The surface that the nanobody covered on the ribonuclease P/MRP 14 subunit of Percomorphaceae combined a largely hydrophobic helical patch, a loop and the edge of a β-strand. All structures and binding outcomes described here were computed rather than measured.

The target sequence was: MKPADQKDESPVYQRVVLKNASPYHYMKVCLVLENESTRLSAVELKQFIITGLKSLYGEVGAALNFDVLKYDADTLTAFLRVYSRGLVKLWSSLTLLGSYQNQACAFRVLQVSPFLLALTGNSRELQ

The starting nanobody was: QVQLQESGGGLVQAGGSLRLSCAASAAISSFYNLGWYRQAPGKERAAAAAAIGPDLTVAADSVKGRFTISRDNAKNTVYLQMNSLKPEDTAVYYCAAKLNDYRGRRYWGQGTQVTVSS

A model of the two together, with the target as the first chain:
């Protein structure tokens, strides 16, 4: 867990060291597109993220397992789950993606946590 | 407004080295990420190497071990050291900086051509 205290990224990172710590990390992210009327399905969002993983890390990156636990297509806000050892690959791919279908874009990383319930305001919606 | 100015591009033989520089008009410590992207003819612009936050650096697998990103906060400058260059590294290289503000704004330099001859 390298980027533990990045407040300018708007993630609230809660560093908790437990004997049986979760094998997962969770990310709340929002995709911002130049054209605010563009929408993606959950499948399109996942495929887009995979292209970023492939661009940086090749076929090994494209094979990284992560889940879209919840996705609001109106706000382009997603909750992602990834094995902790894959967090850096997923995080770096998200923050470095800059274009979707020739449209300028950016992911905002809003929160990163080893605990799903630490994600602000929306943890119950994932149940 | 943030301005980014690249320098150091040019023609180099395969196996050679180049060092790209990117001077920023604002403190580089204020950006969420700073990086180098490249666009080869007929391909999409893609990240080659980046510094993300204060401690993390990443490089695309295609350049890992050959390209190294670094920064000098006192000079507001980001560097890309490119070693063991190959013809497939031929591209326009762009410096980019990203804020983590509400709009996720990203700033780009004008680009510098790197051509690696066989």
């Amino acid at each position: 867990m390298k980027p533990a205290d990045q407040k300018d990224e708007s993630p609230v990172y809660q560093r908790v060291v437990l004997k049986n710590a979760s094998p997962y990390h969770y990310m709340k992210v929002c995709l911002v597109l130049e054209n605010e009327s563009t929408r993606l399905s959950a499948v399109e969002l996942k495929q887009f993220i995979i292209t970023g993983l492939k661009s940086l890390y090749g076929e090994v990156g494209a094979a990284l397992n992560f889940d879209v636990l919840k996705y609001d297509a109106d706000t382009l806000t997603a909750f992602l789950r990834v094995y902790s050892r894959g967090l850096v690959k997923l995080w770096s791919s998200l923050t470095l993606l800059g274009s979707y279908q020739n449209q300028a874009c950016a992911f905002r990383v809003l929160q990163v946590s080893p605990f799903l319930l630490a994600l602000t305001g929306n943890s119950r919606e994932l149940q | 407004q943030v301005q980014l100015q690249e320098s150091g591009g040019g023609l180099v033989q395969a196996g050679g080295s180049l060092r790209l520089s990117c001077a920023a008009s604002a403190a580089i410590s204020s950006f969420y990420n700073l990086g180098w992207y490249r666009q080869a003819p007929g391909k999409e612009r893609a990240a080659a190497a980046a510094a993300i936050g204060p401690d993390l650096t990443v490089a695309a697998d295609s350049v890992k071990g050959r390209f190294t990103i670094s920064r000098d906060n006192a000079k507001n400058t980001v560097y890309l050291q490119m070693n063991s260059l190959k013809p497939e590294d031929t591209a326009v290289y762009y410096c980019a900086a990203k804020l983590n503000d509400y709009r996720g704004r990203r700033y780009w330099g004008q680009g510098t051509q790197v051509t690696v001859s066989s």

Trial 1 made L99G in the binder's CDR3, where leucine had no lasting contact with the target. Predicted engagement faded sharply, and the starting sequence remained the working design. Glycine made no contact either, while binder Y32 and N33 lost their hydrogen bonds to target W91 and T95. Added loop flexibility may have unsettled the neighbouring CDR1.

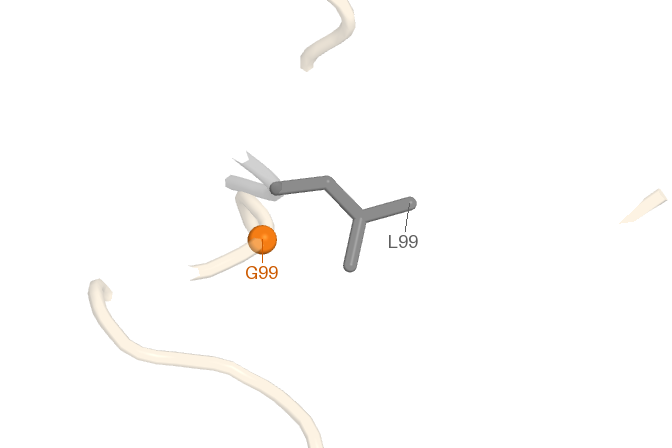
L99G is shown with the old side chain gray and the new residue orange; target residues, blue in close-ups, are too distant to appear. In every panel, a dashed line is a polar contact in that particular model; the text counts only contacts that most of the models share.

Trial 2 introduced G53S at a CDR2 position that also lacked a stable target contact. Predicted binding went down steeply, so glycine stayed. Serine found no partner, and although new hydrogen bonds formed to target T95, those to W91 and F107 disappeared. The loop may have needed a backbone shape that glycine adopts more easily.

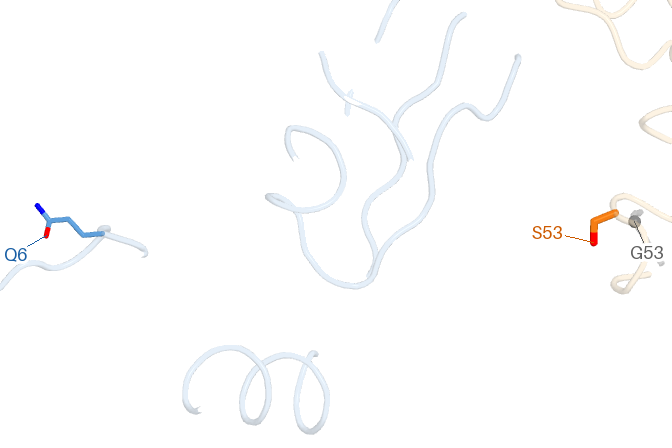
G53S is shown with target Q6.

Trial 3 tested K98L in CDR3, where lysine hydrogen-bonded to the backbone of target F107. The variant was predicted to engage more strongly than the working design, and replaced it. Leucine only brushed target T95, A106 and F107, so the benefit perhaps came from no longer partly burying a charge, a cost that a hydrogen bond does not always repay.

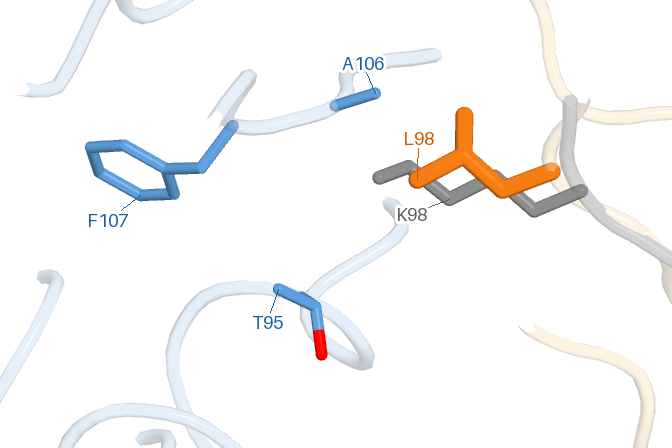
K98L is shown with target T95, A106 and F107.

Trial 4 made G104E in CDR3, where glycine grazed target A106 and R108. With this mutation, binding was expected to be much poorer, and it was discarded. Glutamate formed no persistent contact, even with the positively charged target R108. The contacts alone did not explain so large a loss.

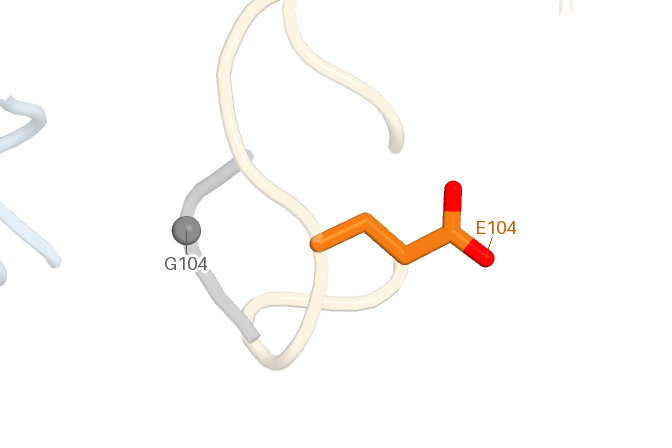
G104E is shown with the old binder laid onto the new pose and no target residue near enough to draw.

Trial 5 introduced A50M in CDR2, where alanine rested against target L96. The modelled binder held the target far less firmly, and alanine was kept. Methionine reached target S92, but binder N33 and Y37 lost their hydrogen bonds to the backbone of target T95 and L96. The longer side chain probably wedged the surfaces apart.

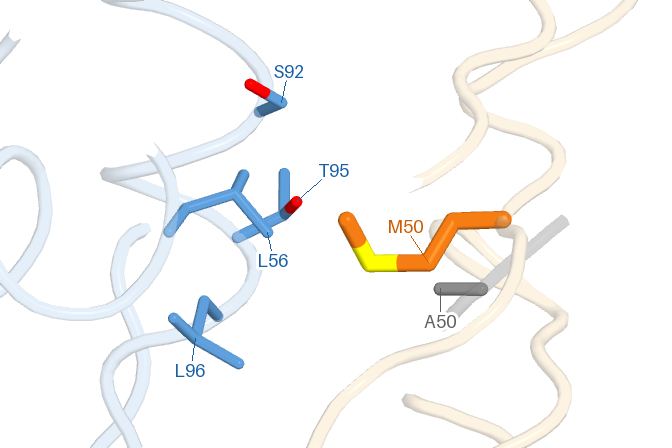
A50M is shown with target L56, S92, T95 and L96.

Trial 6 changed the same alanine beside target L96, this time by A50G. The model indicated essentially unaltered binding, and the working design stood. Glycine kept only a faint contact with L96, and binder Y32 no longer lay against target W91. Position 50 apparently tolerated losing a methyl group much better than gaining bulk.

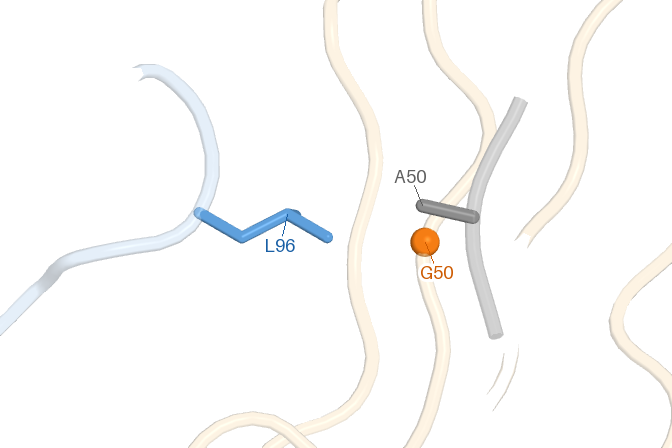
A50G is shown with target L96.

Trial 7 made N33Y in CDR1, where asparagine hydrogen-bonded to both the backbone and side chain of target T95. Predicted engagement weakened greatly, and the mutation was dropped. Tyrosine lay against target T95 and L96 without either bond, suggesting that ring packing could not replace a short, well-placed amide.

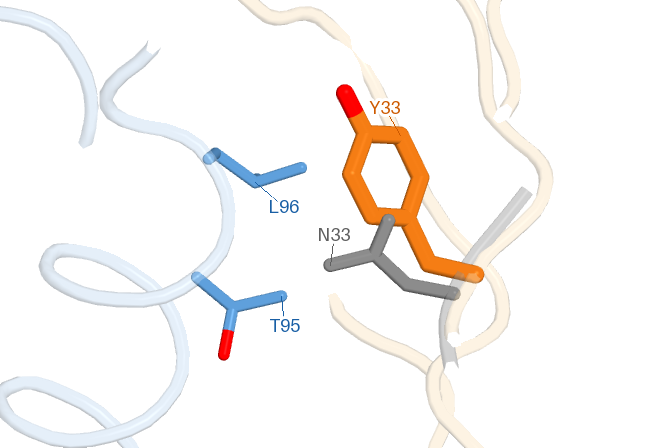
N33Y is shown with target T95 and L96.

Trial 8 combined V58S in CDR2 with G104K. Valine had leaned on target S92, and glycine had skimmed target A106 and R108. Computed binding fell far, and neither mutation was kept. The variant could not be placed reliably on the target, so no contact explained the loss, and neither mutation could be blamed alone.

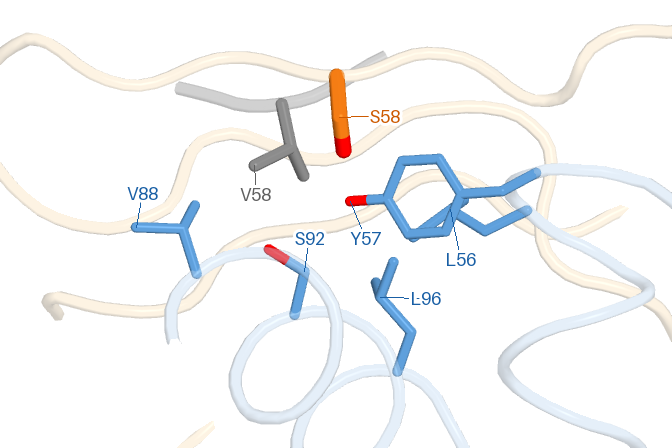
V58S is shown with target L56, Y57, V88, S92 and L96.

Trial 9 paired V58K and G104Y, again replacing the valine against target S92 and the glycine near A106 and R108. The variant was predicted to engage about as strongly as the working design, which was retained. Lysine lay along target Y57 and L96, while tyrosine covered target A106 through R108 and hydrogen-bonded to the F107 backbone. Binder E44 gained bonds to the target loop, but binder Y32 and A47 lost packing, so gains and losses may have cancelled.

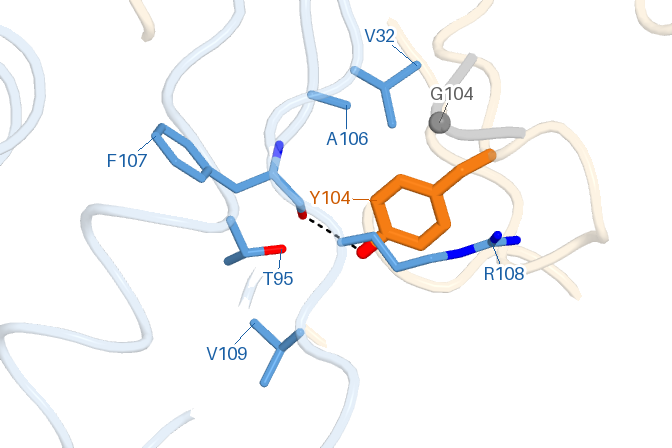
G104Y is shown with target residues including T95, A106, F107 and R108.

Trial 10 joined Y32E in CDR1 to Y102P in CDR3. Binder Y32 had hydrogen-bonded to target W91 and rested on W91 and T95, whereas Y102 had scarcely reached target R108. With both mutations, the modelled binder held the target more firmly and became the working design.

Glutamate hydrogen-bonded to target W91 and T95 and formed a salt bridge with R108, while proline lightly touched target R108 and L110. The pose shifted, bringing binder framework residue E44 into hydrogen bonds with target S99 and Q101, at the expense of packing by binder A47, V58 and A60. Charge pairing plausibly helped, as might a stiffer CDR3, but the two contributions were not separated.

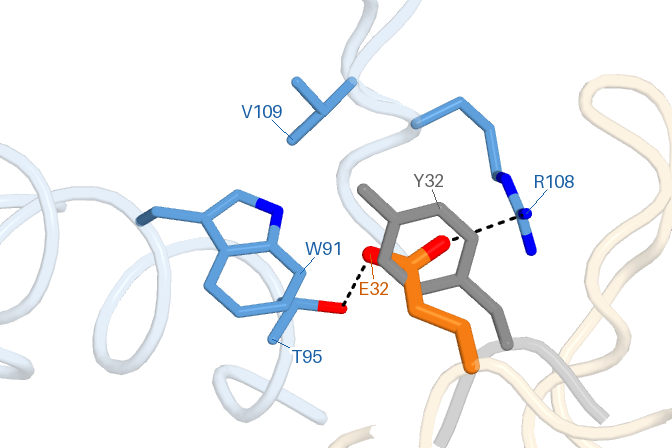
Y32E is shown with target W91, T95, R108 and V109.

Trial 11 made L98G, removing a leucine that now pressed against target R108. The model reported severely impaired binding, and leucine stayed. Glycine had no lasting contact, the pose moved, and binder E32 and N33 lost their hydrogen bonds to target T95. Leucine therefore seemed to supply supporting bulk as well as a lack of charge.

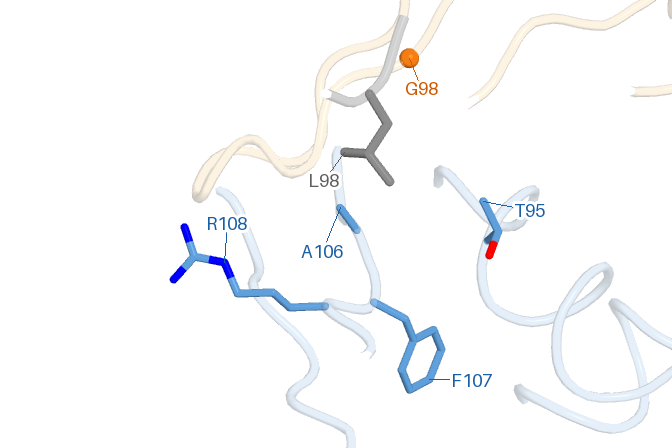
L98G is shown with target T95, A106, F107 and R108.

Trial 12 combined I52G in CDR2 with R105G in CDR3. Isoleucine had nestled against target S92 and L96, and arginine had just reached target E36. Predicted engagement faded drastically, and both mutations were rejected. No dependable pose emerged. Lost hydrophobic packing at position 52 was a reasonable suspect, though a loosened CDR3 could also have contributed.

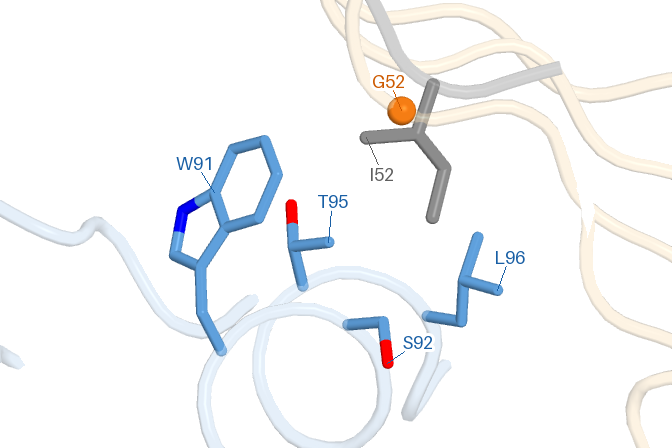
I52G is shown with target W91, S92, T95 and L96, with the variant laid onto the earlier design's pose.

Trial 13 introduced N100W in CDR3, where asparagine made glancing contact with target R108. Predicted binding stayed about level, and the mutation was not adopted. Despite its size, tryptophan only skimmed target W91 and R108, probably burying too little surface to matter.

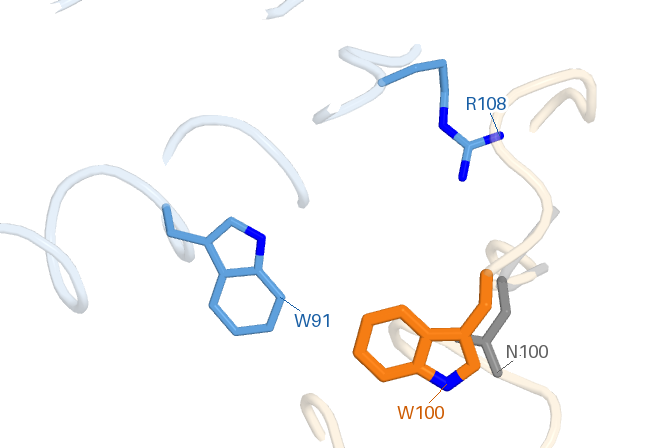
N100W is shown with target W91 and R108.

Trial 14 paired E32L with L98Y. Glutamate had bonded to target W91, T95 and R108, and leucine had rested on R108. The variant was predicted to engage far less strongly than the working design and was set aside. Binder L32 made only slight contact with W91 and T95. Although Y98 hydrogen-bonded to the target F107 backbone, binder L99 and G104 lost their bonds to target R108, and binder R106 lost its bond to target C105. Disruption around R108 was a likely cause, to which either mutation could have contributed.

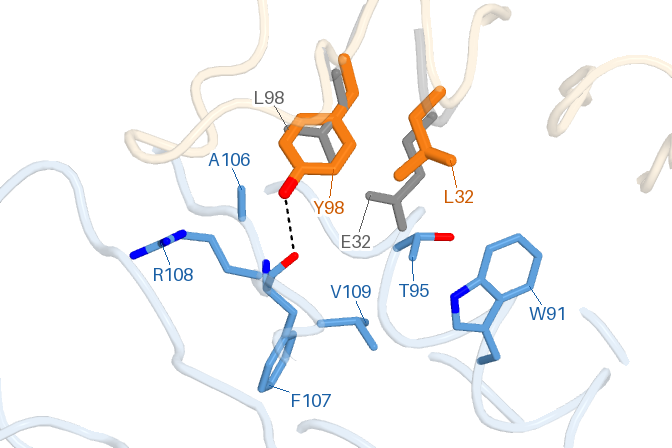
L98Y and E32L are shown with target residues including W91, T95, F107 and R108.

Trial 15 made L56F in the binder's CDR2, where leucine grazed target V88. With this mutation, binding was expected to be comparable, and leucine was retained. Phenylalanine settled against V88, and binder A47 and V58 gained packing on target L96 and Y57, respectively. These added contacts apparently brought little net benefit.

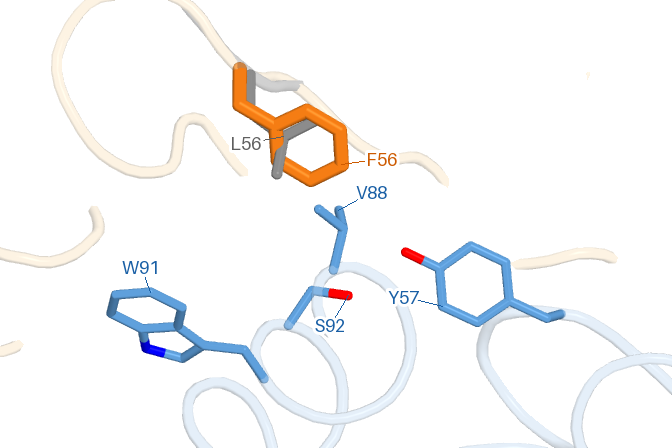
L56F is shown with target Y57, V88, W91 and S92.

The best design overall came from trial 10 and carried Y32E, K98L and Y102P. It was predicted to bind far better than the starting nanobody, with a confidently modelled interface.

Its sequence was: QVQLQESGGGLVQAGGSLRLSCAASAAISSFENLGWYRQAPGKERAAAAAAIGPDLTVAADSVKGRFTISRDNAKNTVYLQMNSLKPEDTAVYYCAALLNDPRGRRYWGQGTQVTVSS

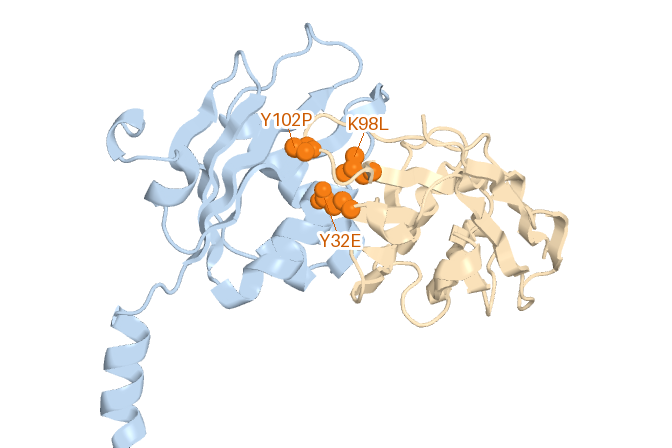
The final complex is shown with the target pale blue, the binder pale orange and the side chains that differ from the start as orange spheres.

The predictions favored a binder that met target W91, T95 and R108 with short polar side chains: glutamate at position 32, tested alongside proline at 102, and asparagine at 33. Target R108 was further held by the backbone of binder L99, D101 and G104 and by position 98, where leucine served better than lysine or glycine. Around target L96, the favored binder had a small residue at 50, isoleucine at 52 and tyrosine at 37. Binder Y37, E44, D61 and R106 all hydrogen-bonded to the target backbone, although none was tested by mutation.

The predictions argued against bulk at binder position 50, tyrosine at 33, serine at 53, glutamate at 104 and glycine at 98 or 99. Larger aromatic residues at 56 and 100 were tolerated without benefit. On this surface, they favored preserving the polar network around target T95 and R108 over simply adding contact area.